Nanobody mutations against a phage tail assembly protein from Mailhella

Target sequence: MNDVTPVTVTLNYPVQFGDELVTELKFTRRVRFSDMVDASAGALSMGDMARIIGRLTGQDRQVIMRLEGDDIARVMEAATPFLGSGRTTGE

Starting nanobody, numbered sequentially like the target: QVQLQESGGGLVQAGGSLRLSCAASGNVLMISSMGWYRQAPGKEREFVAGIDSRGTDYADSVKGRFTISRDNAKNTVYLQMNSLKPEDTAVYYCAAFLDESLTYYWGQGTQVTVSS

The predicted pose of the binder on its target:
């Protein structure tokens, strides 16, 4: 399906969402244009990022919005390679 | 800054065709993907078609009827819409994403109306 190396982030502060305790986020595919249907013009907001990361990891955006402590930076750093469209710059 | 200008909308009978254009200007070399969304009155905005360096993608509702393409010399993306149906009636928006700056630009929208 998607030809990308998956990345799993094990959360230092698991997130309770409904009946599920979310202990990890797994990125398995790069972003698609369709993932950004509800983004605002300009720089992506925190809400936009939560929706996009939720789609990439298969989690509700509220799980992303409820990340705590250093998990915020760890997840954002892990997400960065997946937010590119797979462009090849010749580097 | 990227500016997007849509054109090509209008009124057409069911079964007809239209071609939408989206001309990009400004920092066009930084654009990583472009595409089209649409929004009908009282409905949420939905994805229609997108194009990037990896290829094209389409919503299931338009596959086989719509084709997205790009003219790099003109920095213009096209949406060829064939076999139009009344449910395709919407304002169609062009959008562009710049992945290095995580920035999103939208056009003003162009109305497509398909009468039965």
């Amino acid at each position: 399906m998607n030809d990308v190396t998956p990345v799993t982030v094990t959360l230092n502060y698991p997130v309770q969402f409904g009946d599920e305790l979310v202990t990890e986020l797994k990125f398995t595919r790069r972003v698609r244009f369709s993932d950004m249907v509800d983004a605002s013009a300009g720089a992506l907001s925190m809400g936009d990022m939560a929706r996009i990361i939720g789609r990439l990891t298969g989690q509700d955006r509220q799980v992303i919005m409820r990340l705590e402590g250093d998990d915020i930076a760890r997840v954002m750093e892990a997400a960065t390679p997946f937010l590119g469209s797979g462009r090849t710059t010749g580097e | 800054q990227v500016q997007l200008q849509e054109s090509g909308g209008g009124l057409v009978q069911a079964g007809g065709s239209l071609r939408l254009s989206c001309a990009a200007s400004g920092n066009v070399l930084m654009i990583s993907s472009m595409g089209w969304y649409r929004q009908a009155p009282g409905k949420e905005r939905e994805f229609v078609a997108g194009i990037d360096s990896r290829g094209t993608d389409y919503a299931d509702s338009v596959k086989g009827r719509f084709t997205i393409s790009r003219d790099n010399a003109k920095n213009t993306v096209y949406l060829q819409m064939n076999s139009l149906k009344p449910e395709d009636t919407a304002v169609y928006y062009c959008a562009a994403f710049l992945d290095e700056s995580l920035t999103y630009y939208w056009g003003q929208g162009t109305q497509v109306t398909v009468s039965s």

Every structure and outcome here is computed; none comes from a binding measurement.

1. Does R54→H strengthen binding? This CDR2 arginine lies against target R30, a like charge, touches S85 and hydrogen-bonds to the V31 backbone. No, predicted binding stays about the same. Histidine hydrogen-bonds to target R30 and the S85 backbone but gives up V31, perhaps an even trade. The starting design remains the incumbent.

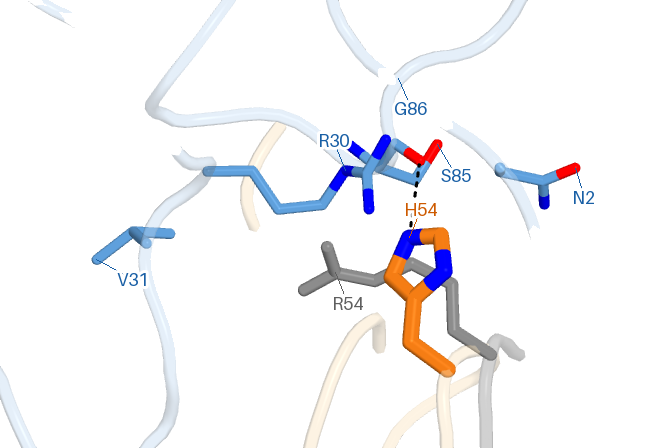
R54→H near target R30, V31 and S85, with the old side chain gray, the new one orange and target residues blue. These views use one predicted model apiece and draw its polar contacts as dashes; the description keeps to bonds found in a majority of the models.

2. Does D52→Y send binding up, down or nowhere? The CDR2 aspartate only grazes target S85. Up, in the prediction. Tyrosine rests against target R32 and F33 and hydrogen-bonds to the F33 backbone, while binder D57 gains a salt bridge to R32. The ring probably covers surface that aspartate cannot reach. This becomes the incumbent.

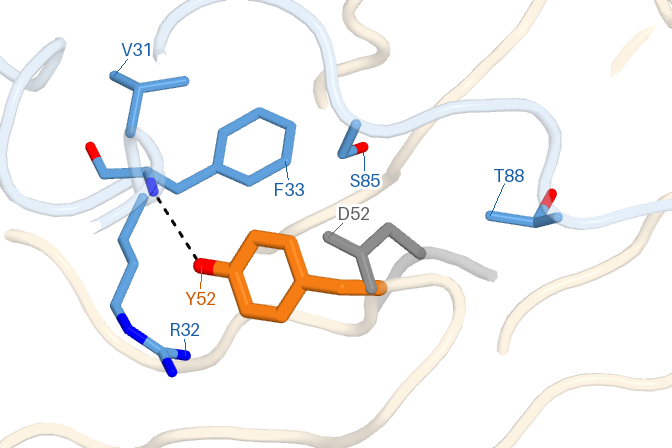
D52→Y with target V31, R32, F33 and S85.

3. Does the nanobody bind better with L102→R? This CDR3 leucine touches target L44 and L83 and pairs backbone to backbone with L44. Yes, modelled binding is better. Arginine keeps the pairing, contacts target M49 and L83, and hydrogen-bonds to T80. Its long stem can lie on nonpolar surface while its tip reaches a polar partner, which may help in this background. The mutation is kept.

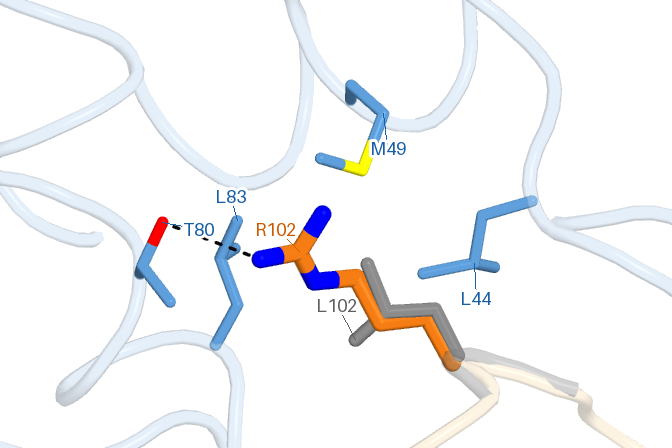
L102→R among target L44, M49, T80 and L83.

4. Is binding strengthened by R54→H + R102→I? Binder R54 now just brushes target M1 and D3, while R102 engages L44, M49, T80 and L83. No, computed binding gets weaker. Histidine skims target D3, and isoleucine retains only L44. The shorter, branched side chain may fit poorly, though the two mutations' effects cannot be separated. Neither is kept.

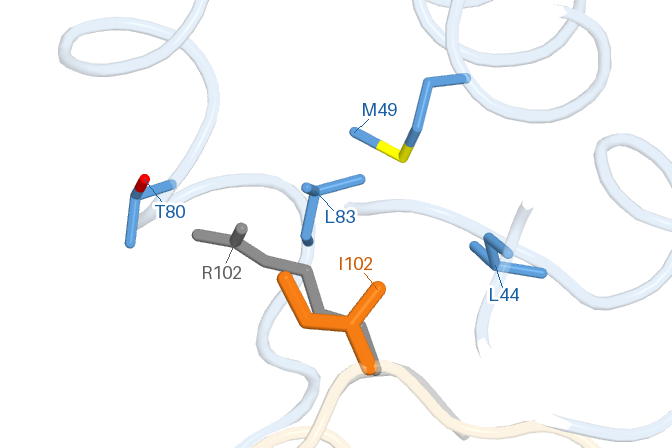
R102→I with target L44, M49, T80 and L83.

5. Which way does Y104→L move binding? The CDR3 tyrosine contacts target F33, M36 and A39, hydrogen-bonds to the M36 backbone and pairs main chains with G42. Up, by prediction. Leucine keeps M36 contact and the G42 pairing, while binder R102 settles against target L44 and binder T103 against A43. A smaller side chain may let the loop seat more closely. This is the new incumbent.

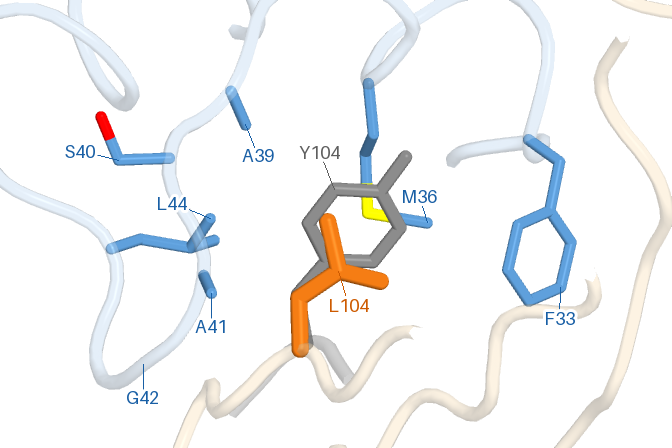
Y104→L beside target F33, M36, A39 and G42.

6. Is the target bound better with G35→K? This CDR1 glycine makes only glancing contact with target F33. No, predicted binding is far worse. No reliable pose emerges, so new contacts cannot be described. A long, charged side chain probably crowds the space that the target's phenylalanine needs. Glycine stays.

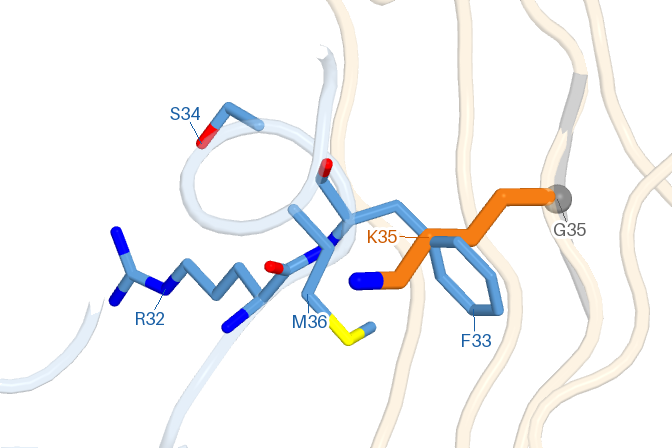
G35→K laid onto the incumbent's pose, near target R32, F33, S34 and M36.

7. Does S33→Q tighten binding? The binder's CDR1 serine sits against the target's F33. No, binding is expected to weaken. Glutamine still touches F33 and adds a hydrogen bond to the target's V31 backbone, but binder Y52 loses its packing on F33 and binder L104 leaves M36. The extra bulk seems to unsettle its neighbours. The incumbent stands.

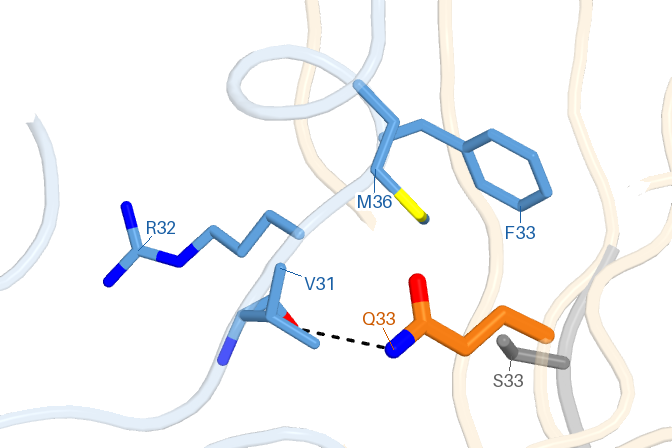
S33→Q with target V31, R32, F33 and M36.

8. Is binding up, down or flat with R102→L? The arginine touches target L44 and L83, pairs with the L44 backbone and hydrogen-bonds to T80. Flat, as modelled. Leucine keeps the pairing and lies against target L44 and M49. Arginine's advantage in trial 3 therefore seems to depend on context, possibly on residue 104, and the T80 bond looks dispensable. Arginine is retained.

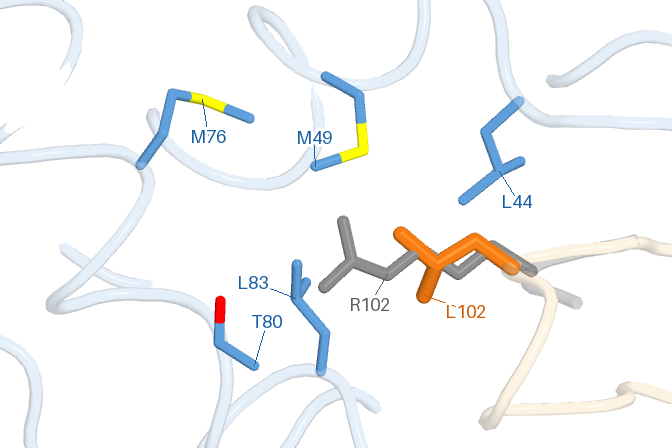
R102→L among target L44, M49, T80 and L83.

9. Does the nanobody bind better with S32→Y + D99→H? Binder S32 in CDR1 has no lasting target contact, while D99 in CDR3 touches target G84 and hydrogen-bonds to the S85 backbone. Yes, computed binding is better. Histidine hydrogen-bonds to the target's L83 and G84 backbone and rests on G84 and S85, and binder S53 gains a bond to the S85 backbone. Binder Y32 finds no steady partner. The contacts suggest histidine suits this exposed main chain, but neither mutation is isolated here. Both enter the incumbent.

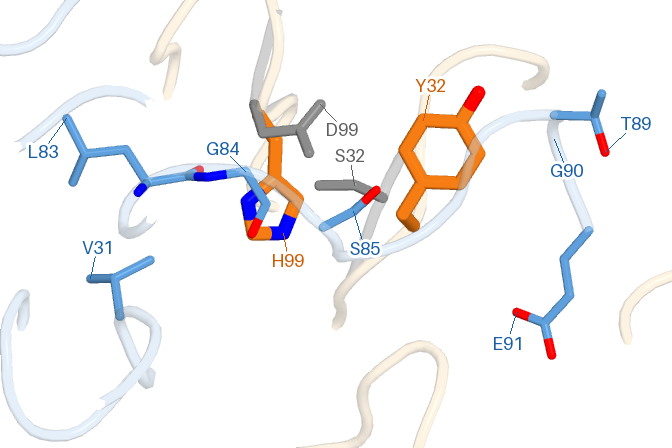
S32→Y + D99→H, with target residues including L83, G84 and S85.

10. Does L98→D strengthen binding? This CDR3 leucine has no consistent contact with the target. No, predicted binding is essentially unchanged. Aspartate makes none either, although binder Y32 now touches target R87. The position probably lies outside the interface. Leucine stays.

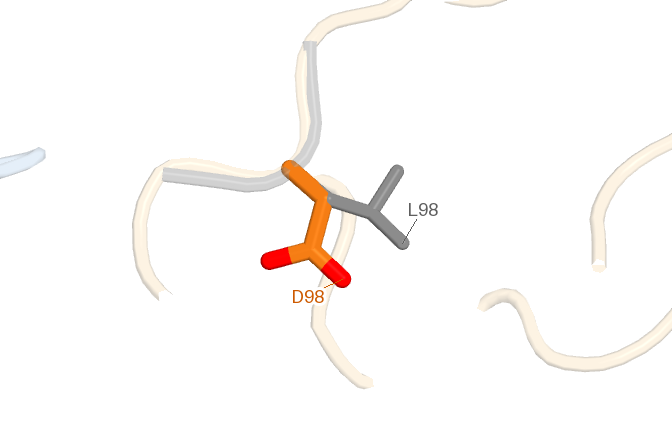
L98→D, with no target residue near enough to draw.

11. Where does S53→G + T103→I take binding? The CDR2 serine hydrogen-bonds to the target's S85 backbone and touches R87, and the CDR3 threonine lies against target G42 and A43. Down, in the model. Glycine loses both contacts, isoleucine keeps only G42, and binder D57's salt bridge to target R32 disappears. Either mutation could be responsible, and both are dropped.

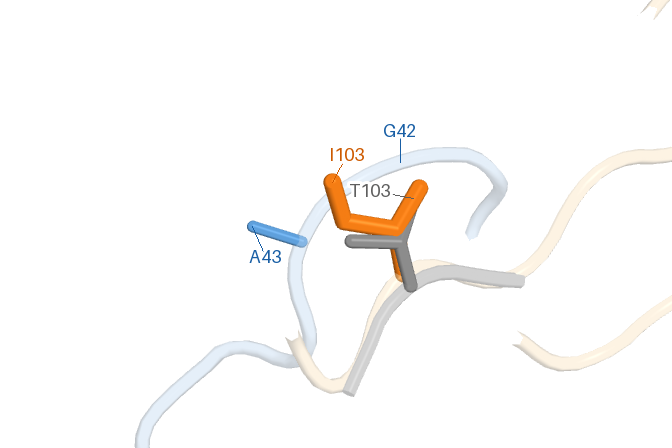
T103→I next to target G42 and A43.

12. Does the nanobody hold the target better with Y52→K? The tyrosine covers target R32 and F33 and bonds to the F33 backbone. No, predicted binding is far worse. Lysine merely grazes target R30 and V31, and binder S33, S53 and D57 all lose contacts. Removing the ring and placing a positive charge near two target arginines are both likely costs. Tyrosine stays.

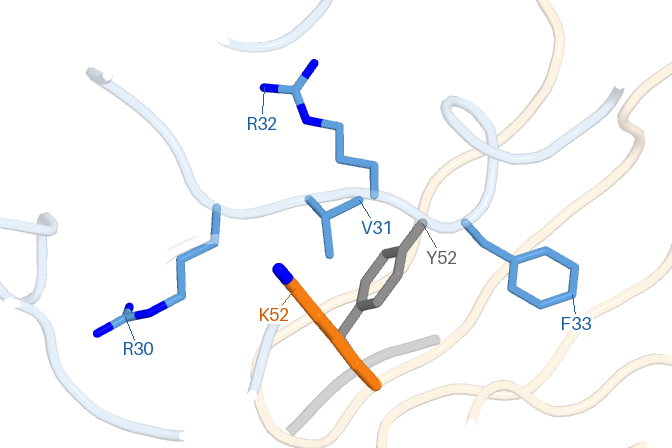
Y52→K near target R30, V31, R32 and F33.

13. Does H99→F make binding stronger? The histidine bonds to the target's L83 and G84 backbone and rests on G84 and S85. No, modelled binding is much weaker. Phenylalanine touches target G84, S85 and R87 but cannot hydrogen-bond through its ring, and binder S53 loses its bond to S85. A ring alone appears insufficient. The incumbent is unchanged.

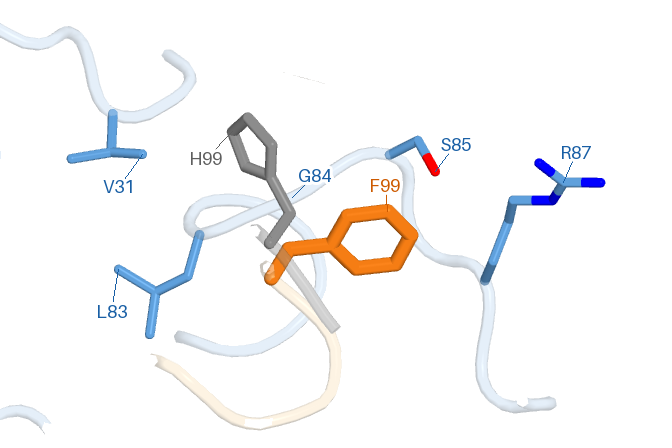
H99→F with target L83, G84, S85 and R87.

14. Does binding rise, fall or hold with H99→N? The histidine again starts with its bonds to target L83 and G84. It falls sharply in the prediction. Asparagine touches G84 and bonds to its backbone but misses L83, and binder S53 again lets go of target S85. Polarity without histidine's shape seems insufficient too. The mutation is discarded.

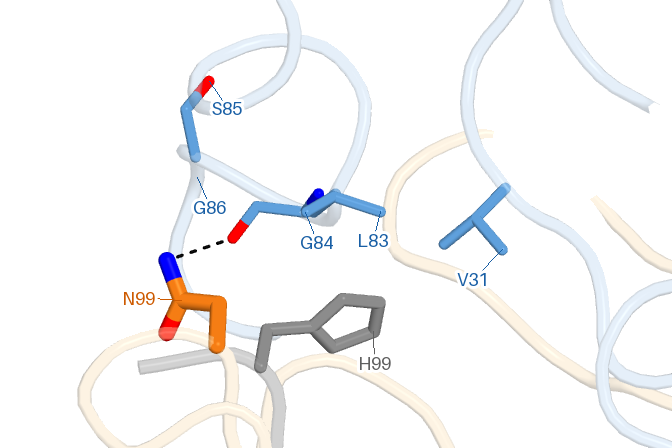
H99→N beside target L83, G84 and S85.

15. Is binding better with H99→W? The residue replaced is the same histidine, lying along target L83, G84 and S85. No, computed binding is far worse. Tryptophan contacts L83 and G84 and hydrogen-bonds to S85, but histidine's two backbone bonds are gone, and binder S53, D57 and T103 lose contacts. The larger ring probably cannot match histidine's geometry. Histidine stays.

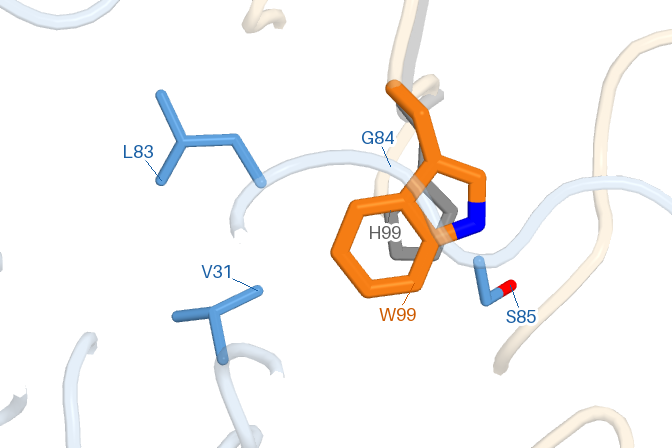
H99→W with target V31, L83, G84 and S85.

16. Does Y52→A + S53→N strengthen binding? Binder Y52 engages target R32 and F33, and binder S53 engages S85 and R87. No, binding is predicted to be much weaker. Neither replacement keeps a steady contact, binder D57 loses target R32, and binder F97 leaves F33. Losing the tyrosine is a plausible cause given trial 12, though asparagine may contribute. Neither is kept.

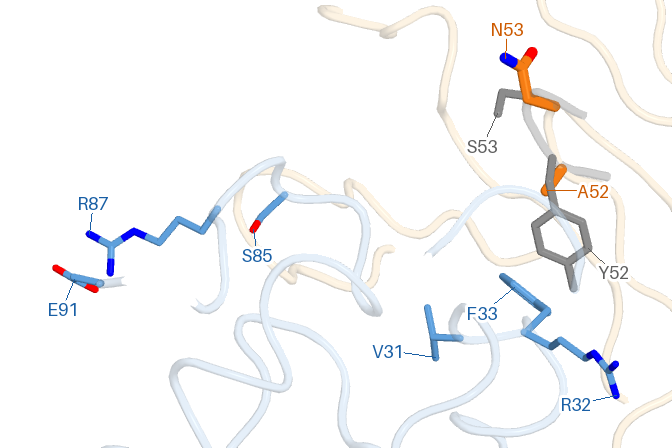
Y52→A + S53→N near target R32, F33, S85 and R87.

Which design comes out best? The incumbent from trial 9, carrying S32→Y + D52→Y + D99→H + L102→R + Y104→L, is predicted to bind far better than the starting nanobody, with a confidently modelled interface.

Its sequence: QVQLQESGGGLVQAGGSLRLSCAASGNVLMIYSMGWYRQAPGKEREFVAGIYSRGTDYADSVKGRFTISRDNAKNTVYLQMNSLKPEDTAVYYCAAFLHESRTLYWGQGTQVTVSS

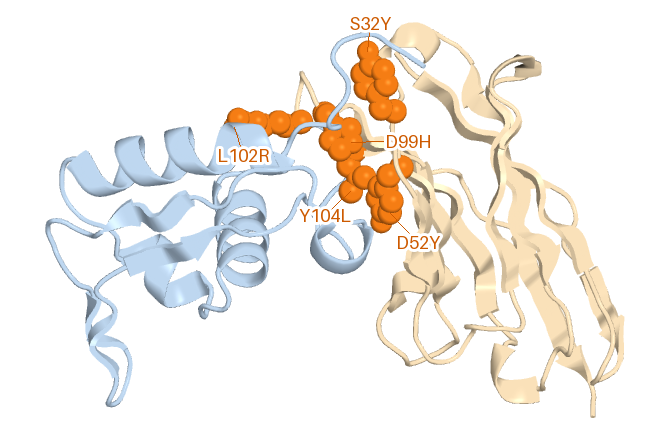
The whole final complex, with the target pale blue, the nanobody pale orange and side chains that differ from the start as orange spheres.

What does this target want from a binder? The predictions favor enclosing the target's helical F33 with aromatic side chains, here binder Y37, F47, Y52 and F97, while keeping binder positions 33 and 35 small. Tyrosine at 52 also reaches target R32, which forms a salt bridge with binder D57. Along the target's L83 to S85 backbone, they favor histidine at binder 99, with serine at 53 supplying another hydrogen bond.

Binder residues 102 and 104 pair backbones with target L44 and G42. The predictions favor leucine over tyrosine at 104 and, with that leucine present, accept arginine or leucine at 102. Binder 98 appears to matter little. They disfavor lysine at 35 or 52, glutamine at 33, and phenylalanine, asparagine or tryptophan at 99.